The target is a bacterial DUF1330 domain-containing protein.

Target sequence: MGAYVIVDIEVHNREKYPEYLAQITPTVYACGGRYWVRGAQAEVVSGQWQPKRLVVMEFPSVEVARHWATCAEYAPIHALRNAYASANMIIVEGSVDFSG

Starting nanobody, numbered sequentially along the chain: QVQLQESGGGLVQAGGSLRLSCAASERTISKYSMGWFRQGPGKEREFAAAITSKGGTAYYADSVKGRFTISRDNDKNTVYLQMNSLKPDDTAVYYCAALAVPLAGALYEDIDYEYWGQGTQVTVSS

Co-folded model of the target and the binder:
């Protein structure tokens, strides 16, 4: 089963944020991941959640997603994100839609 | 890793034409989608045009459609922006940018581009 990493990001340093993107993007692909959403404007249909910048990534498994998010090798790159932005990141296990 | 240098800016009369170039110092830009953004006086930076890494499909902001043409020459590691029928409102610093992620939605947003040039000034006089 695939897994999704969903991030809601508020960017504080727009001038330096590309430095993080340049470093983190290859790590997603190196782990067999791919992007489904990166920064597209979200339309709020209901509720009080007002997302700033949404990123949705897919990884081959929860184990791979967790490794990508927490491993020592990528920790300095995640630290760049934390220096330039505030983020809420979750991992969600994916399912196959059997209806169709 | 990818360093981008814009050129071709300058002063031009309204109705005139100008061609911007964006040269990459990296081995090849064929892996990247490329975009042009612009920032007018007192305005936020906005999307102008982009061209995908694969297929070479071009996308344009509504304000420039029919007047601007983006193209790429992967052999020369260069992207071009041909600007015709220029208007005073086109006055801006024009930036070239590179994007490694193959998402059409990411082409339009400056925050999604990994590498940026320093910009070239275009001034359109009335």
């Amino acid at each position: 089963m695939g897994a999704y990493v969903i991030v809601d990001i508020e960017v504080h340093n727009r001038e330096k944020y590309p430095e993080y993107l340049a470093q983190i993007t290859p790590t997603v692909y190196a782990c067999g991941g791919r992007y489904w959403v990166r920064g597209a404007q979200a339309e709020v249909v209901s509720g009080q959640w007002q997302p700033k910048r949404l990123v949705v990534m897919e990884f081959p498994s929860v184990e791979v997603a967790r490794h990508w998010a927490t491993c020592a090798e990528y920790a300095p790159i995640h630290a760049l994100r934390n220096a330039y932005a505030s983020a809420n990141m979750i991992i969600v296990e994916g399912s196959v839609d059997f209806s169709g | 890793q990818v360093q981008l240098q814009e050129s071709g800016g300058g002063l031009v009369q309204a109705g005139g034409s100008l061609r911007l170039s964006c040269a990459a110092s990296e081995r090849t830009i064929s892996k990247y989608s490329m975009g042009w953004f612009r920032q007018g006086p007192g305005k936020e930076r906005e999307f102008a045009a982009a061209i995908t890494s694969k297929g070479g499909t071009a996308y344009y902001a509504d304000s420039v459609k029919g007047r601007f043409t983006i193209s790429r020459d992967n052999d020369k590691n260069t992207v071009y922006l041909q600007m015709n029928s220029l208007k005073p409102d086109d006055t801006a610093v024009y930036y070239c940018a590179a994007l490694a992620v193959p998402l059409a939605g990411a082409l339009y947003e400056d925050i999604d581009y990994e590498y940026w040039g320093q910009g070239t000034q275009v001034t359109v006089s009335s």

Every structure and binding effect described here is computed rather than measured.

## Candidate 1: positions 109 and 112

We mutate the binder's CDR3 loop, E to N at position 109 and D to N at position 112. E109 has no steady partner, while D112 forms salt bridges with the target's R38 and R53. The predicted verdict is stabilizing for binding, and this becomes the working design.

N109 only brushes the target's R14 and G39. N112 gives up the salt bridges but hydrogen-bonds to R53 and the backbone of R38. An amide can donate as well as accept hydrogen bonds, which may suit this spot, though either mutation could be responsible.

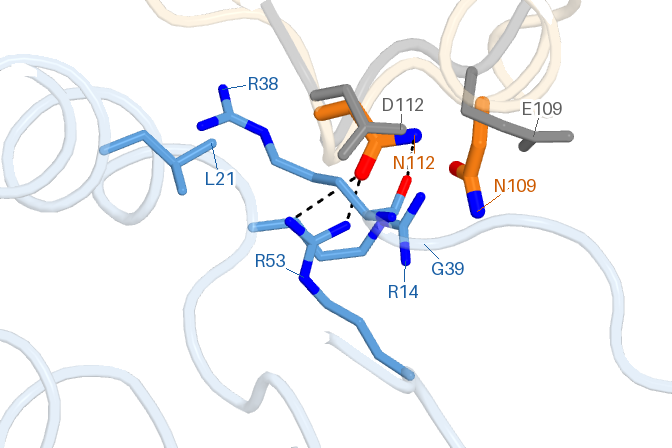
D to N at position 112 and E to N at position 109, with old side chains gray, new ones orange, and target residues including R14, R38, G39 and R53 blue. Throughout, dashed lines are the polar contacts of just the one model drawn; the text follows the consensus of the predictions, so the two can differ.

## Candidate 2: positions 99 and 110

Next come L to T at position 99 and D to T at position 110. L99 grazes the target's R38, and D110 forms a salt bridge with its R14. In predicted binding, this is a long step backward from the working design.

Each threonine hydrogen-bonds to the neighboring arginine, but the binder's E114 loses its bond to target T25. A neutral hydroxyl may be a poor substitute for the charge facing R14.

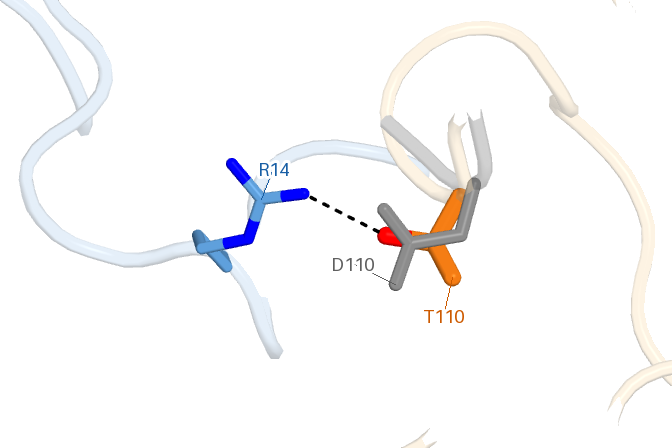
D to T at position 110, beside target R14.

## Candidate 3: positions 99 and 111

This candidate has L to D at position 99 and I to L at position 111. L99 hardly reaches the target's R38, while I111 nestles among its V11, R14, Y17 and R53. Carrying both, the nanobody is predicted to bind more strongly, and it becomes the working design.

D99 forms a salt bridge with R38. L111 keeps the same neighbors and adds a backbone hydrogen bond to R53. The binder's A106, Y108 and N109 also engage the target's A40, Q41 and G39, respectively. Charge pairing and a better-seated loop could both contribute.

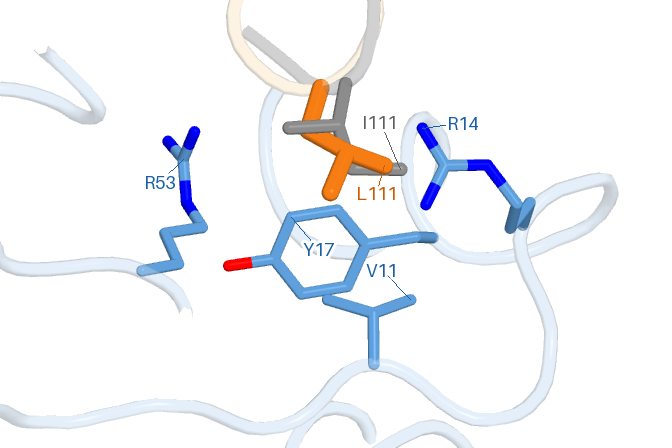
I to L at position 111, among target V11, R14, Y17 and R53.

## Candidate 4: positions 101 and 111

We try V to W at position 101 and L to Q at position 111. V101 rests against the target's Y35 and R38, and L111 occupies the pocket by its V11 and Y17. The computed effect is a severe impairment, so neither is kept.

The binder cannot be placed reliably, leaving no contacts to interpret. Tryptophan may be too bulky, or glutamine too polar for a partly greasy pocket.

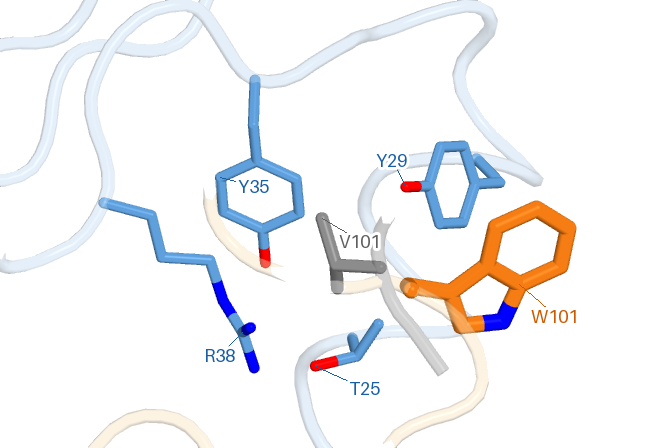
V to W at position 101, laid onto the earlier design's pose near target T25, Y29, Y35 and R38.

## Candidate 5: positions 106 and 111

The mutations are A to S at position 106 and L to V at position 111. A106 leans on the target's A40, and L111 sits between its V11, R14, Y17 and R53. Our model suggests that the pair greatly hinders recognition.

S106 only skims the surface. V111 keeps the pocket contacts but loses the backbone bond to R53, and the binder's Y108 and N109 release the target backbone. The shorter, branched valine may seat the loop differently, though serine could share the blame.

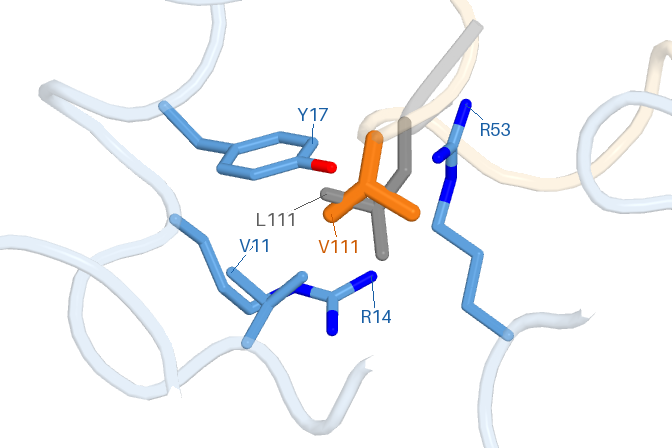
L to V at position 111, with target V11, R14, Y17 and R53.

## Candidate 6: position 114

Here we make E to A at position 114. E114 lies against the target's L21 and A22, hydrogen-bonds to its T25 and forms a salt bridge with its R38. The mutation is predicted to stabilize binding and joins the working design.

A114 retains only the contacts with L21 and A22, so the contacts alone do not explain the gain. Perhaps stripping water from a carboxylate beside this nonpolar helix face costs more than its bonds repay, especially with the binder's D99 already paired to R38.

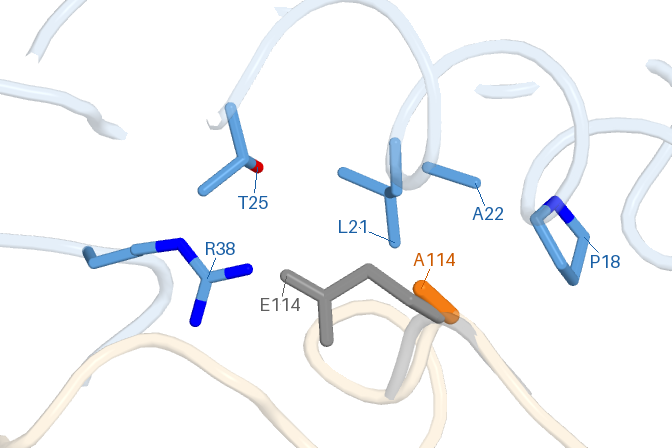
E to A at position 114, near target L21, A22, T25 and R38.

## Candidate 7: positions 113 and 115

Now we take Y to G at position 113 and Y to H at position 115. Y113 lightly touches the target's P18 and L21, and Y115 covers its A22. For modelled binding, this is a major setback.

No trustworthy arrangement of the complex emerges. Glycine could loosen the loop, and histidine offers the helix less nonpolar surface, but both explanations are conjecture.

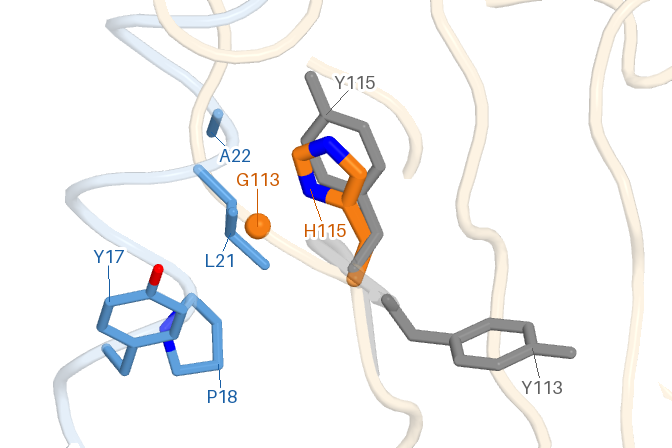
Y to H at position 115 and Y to G at position 113, laid onto the earlier design's pose by target P18, L21 and A22.

## Candidate 8: positions 109 and 111

We restore two starting residues, N to E at position 109 and L to I at position 111. N109 hydrogen-bonds to the backbone of target G39, and L111 fills the pocket lined by target Y17. The result is expected to bind far more weakly than the working design.

E109 gains a salt bridge with target R14, but I111 loses Y17 and the backbone bond to R53. The binder's N112 shifts its hydrogen bonding from target R38 to G39. The new charge pair apparently cannot compensate for these rearrangements.

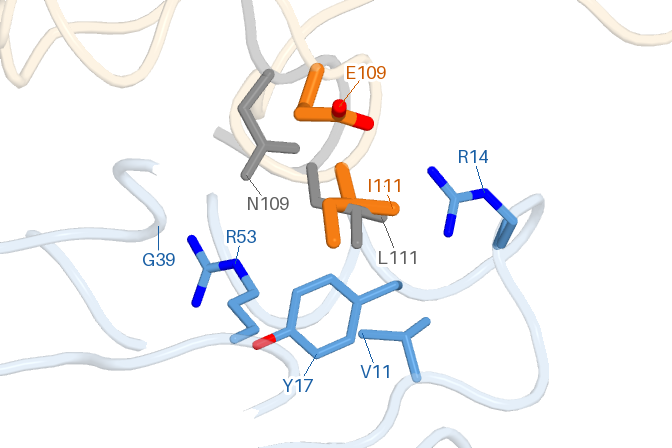
L to I at position 111 and N to E at position 109, with target V11, R14, Y17, G39 and R53.

## Candidate 9: positions 111 and 114

This one combines L to I at position 111 with A to E at position 114. L111 contacts the target's V11, R14, Y17 and R53, and A114 its L21 and A22. The prediction is a large impairment.

E114 recovers its bonds to target T25 and R38, while I111 slips away from V11 and Y17. Glutamate was already disfavored in candidate 6, and isoleucine, branching closer to the backbone than leucine, may add a poorer fit.

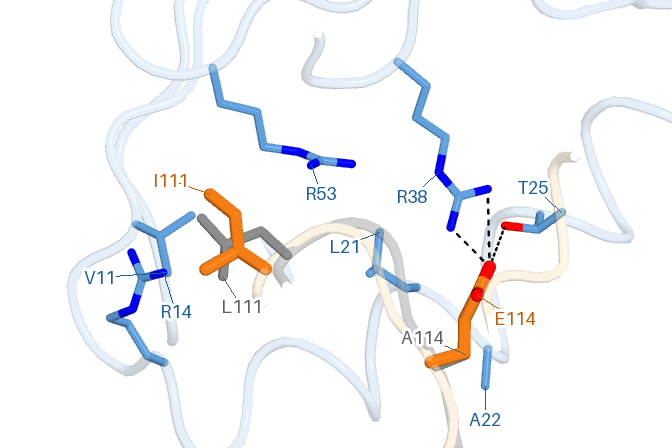
L to I at position 111 and A to E at position 114, with target V11, R14, L21, A22, T25, R38 and R53.

## Candidate 10: positions 113 and 114

We introduce Y to F at position 113 and A to T at position 114. Y113 skirts the target's P18 and L21, while A114 sits against its L21 and A22. The model indicates much poorer recognition.

Both replacements keep those contacts, but the binder's Y115 leaves A22 and its N112 no longer lies against target R38. Threonine may crowd the helix, or the tyrosine hydroxyl may matter in a way the contacts do not show.

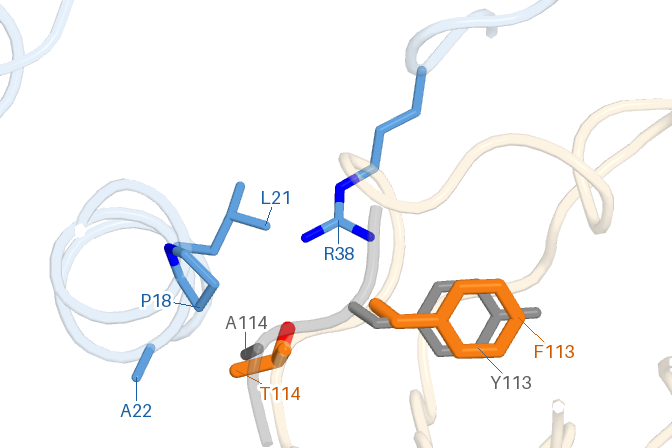
A to T at position 114 and Y to F at position 113, near target P18, L21 and A22.

## Candidate 11: positions 108 and 110

The changes are Y to S at position 108 and D to K at position 110. Y108 hydrogen-bonds to the backbone of target Q41, and D110 pairs with target R14. The computed verdict is strongly destabilizing for binding.

S108 finds no lasting partner, K110 puts a positive charge beside R14, and the binder's L111 loses target Y17. Repulsion and the shorter reach of serine are both plausible causes.

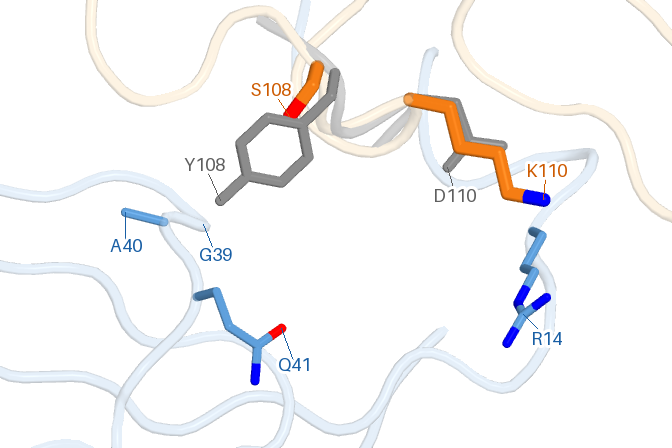
Y to S at position 108 and D to K at position 110, with target R14, G39, A40 and Q41.

## Candidate 12: positions 109 and 112

We lengthen two side chains, N to Q at position 109 and N to E at position 112. N109 bonds to the backbone of target G39, and N112 to target R38 and R53. Predicted binding falls well behind that of the working design.

Q109 now hydrogen-bonds to R53 and the R38 backbone, and E112 forms salt bridges with both arginines. However, the binder's D99 and V101 lose R38, and V101 also leaves target Y35. The longer residues seem to disrupt the network around R38.

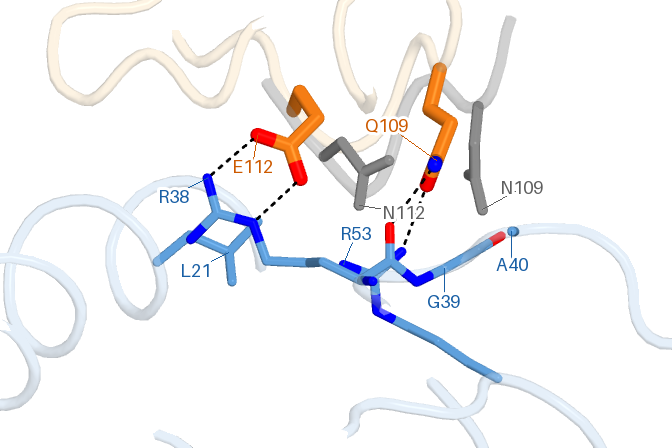
N to E at position 112 and N to Q at position 109, near target R38, G39 and R53.

## Candidate 13: positions 102 and 108

Next are P to I at position 102 and Y to L at position 108. P102 just reaches the target's Y29, and Y108 bonds to its Q41 backbone. This nanobody is expected to be a much weaker binder.

Neither new residue holds a steady contact, and the binder's N112 loosens its grip on target R38. Leucine has no hydroxyl to offer Q41, and removing proline may relax the loop's shape.

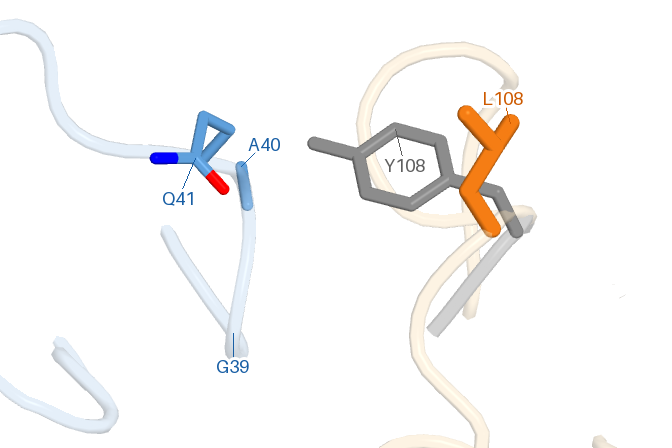
Y to L at position 108, beside target G39, A40 and Q41.

## Candidate 14: positions 99 and 114

We test D to K at position 99 and A to M at position 114. D99 pairs with the target's R38, and A114 meets its L21 and A22. The modelled effect is a heavy impairment.

M114 extends to target T25, but K99 has no stable partner, and the binder's V101, L103 and N112 lose contacts with target Y35 or R38. Reversing the charge next to R38 is a likely cause, although methionine's bulk may contribute.

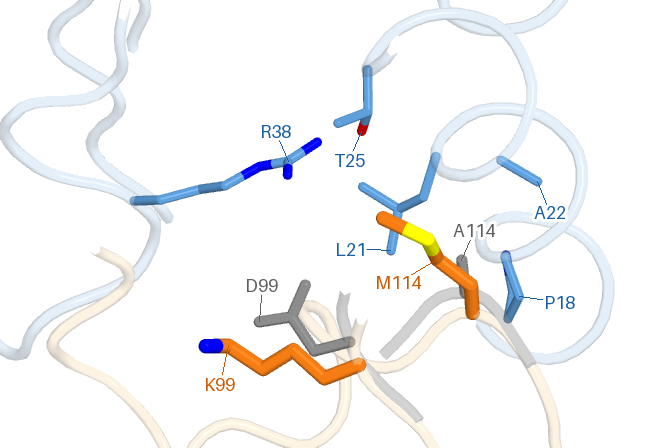
A to M at position 114 and D to K at position 99, near target L21, A22, T25 and R38.

## Candidate 15: positions 111 and 112

This candidate carries L to F at position 111 and N to D at position 112. L111 sits in the pocket by target V11 and Y17, and N112 bonds to target R38 and R53. Our model suggests that recognition suffers greatly.

F111 reaches target P18 but loses the backbone bond to R53, and D112 has only a salt bridge with R53. The binder's A106, Y108 and N109 lose their usual hold on target G39 through Q41. Either mutation might displace the loop.

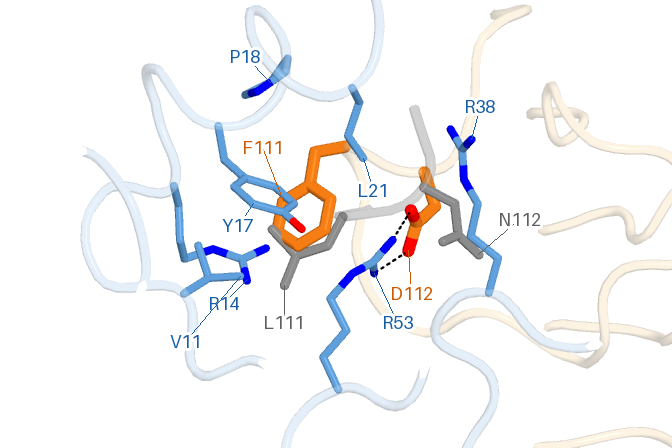
L to F at position 111 and N to D at position 112, with target V11, Y17, P18, R38 and R53.

## Candidate 16: positions 102 and 112

We pair P to M at position 102 with N to D at position 112. P102 grazes target Y29, while N112 bonds to target R53 and the R38 backbone. The pair is predicted to be highly destabilizing for binding.

M102 stays peripheral, D112 again engages only R53, and the same contacts with target G39 through Q41 disappear. That repetition casts suspicion on aspartate, whose side chain cannot donate a hydrogen bond, although it is never tested alone.

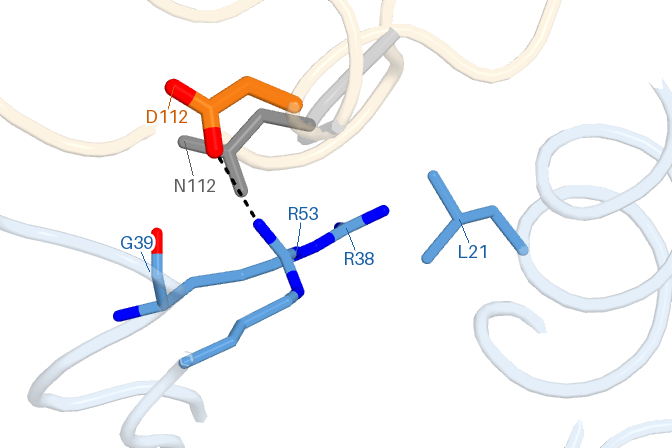
N to D at position 112, near target R38, G39 and R53.

## Candidate 17: position 99

The mutation is D to Y at position 99, replacing the aspartate that forms a salt bridge with target R38. In computed binding, it is a large step back.

Y99 makes no persistent contact, the binder's V101 leaves target Y35 and R38, and the backbone of its N112 loses the bond to R38. With only one residue changed, we can infer that the small acid helps organize this patch.

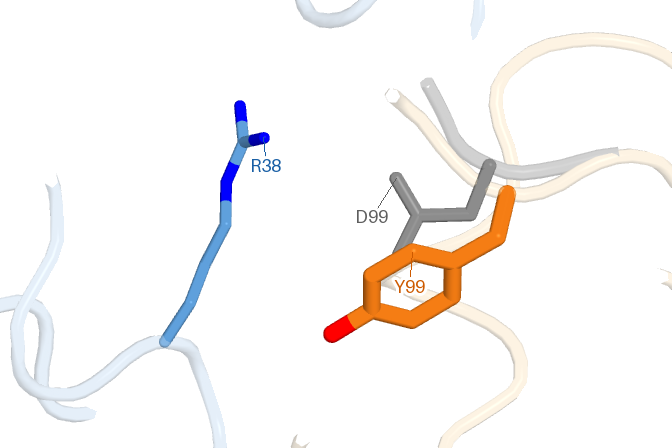
D to Y at position 99, beside target R38.

## Candidate 18: positions 99 and 101

We make D to G at position 99 and V to P at position 101. D99 pairs with target R38, and V101 rests on target Y35 and R38. Binding is predicted to be far weaker.

G99 contacts nothing steadily, P101 keeps only R38, and the binder's L103, A106 and N112 all shed contacts. Losing the acid probably unsettles the R38 patch again, and proline may distort the loop.

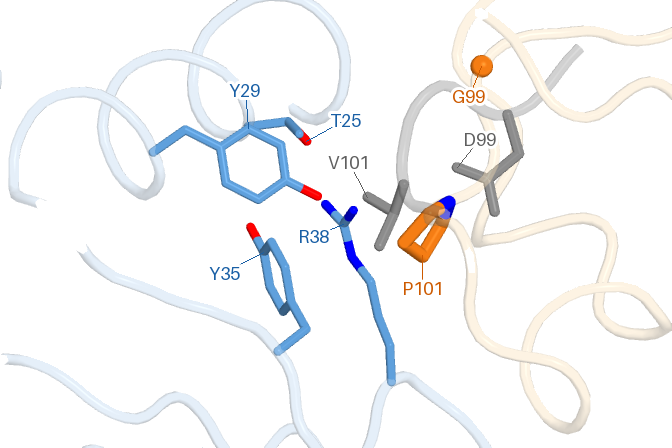
V to P at position 101 and D to G at position 99, near target Y35 and R38.

## What the predictions favor

The best design overall is candidate 6, which carries D99, N109, L111, N112 and A114. It has a confidently modelled interface and is predicted to bind far better than the starting nanobody.

Final sequence: QVQLQESGGGLVQAGGSLRLSCAASERTISKYSMGWFRQGPGKEREFAAAITSKGGTAYYADSVKGRFTISRDNDKNTVYLQMNSLKPDDTAVYYCAADAVPLAGALYNDLNYAYWGQGTQVTVSS

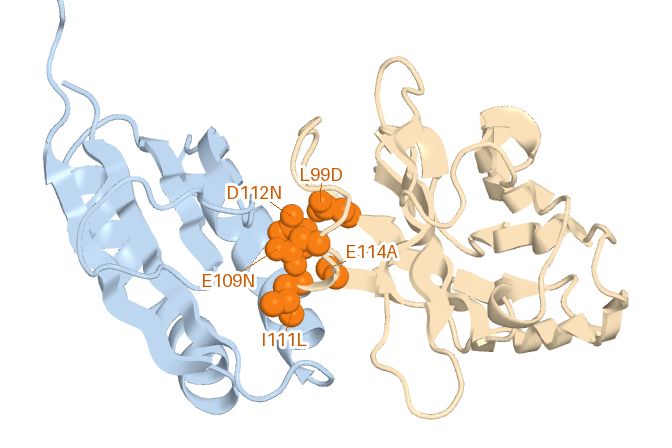
The final complex, with the target pale blue, the binder pale orange, and side chains that differ from the start as orange spheres.

Against this target, the predictions favor a CDR3 built around the target's R14, R38 and R53. They favor aspartates at binder positions 99 and 110, facing R38 and R14, but neutral asparagines at 109 and 112, where hydrogen bonds reach the target's backbone. Tyrosine at 108 extends that hold to target Q41.

For the nonpolar contacts, they favor leucine at 111 in the pocket of target V11, R14, Y17 and R53, and a small alanine at 114 against target L21 and A22. The binder's V101 and L103 cover target Y35 and R38, while its A106, Y115 and W116 meet target A40, A22 and P18, respectively.

The changes to avoid are lysine facing the arginines, loss of the acid at 99, reshaping of 111, bulk at 114, and extra acids at 109, 112 or 114, even when they form salt bridges. Most of these preferences come from paired mutations, so the firmest are alanine over glutamate at 114 and aspartate over tyrosine at 99.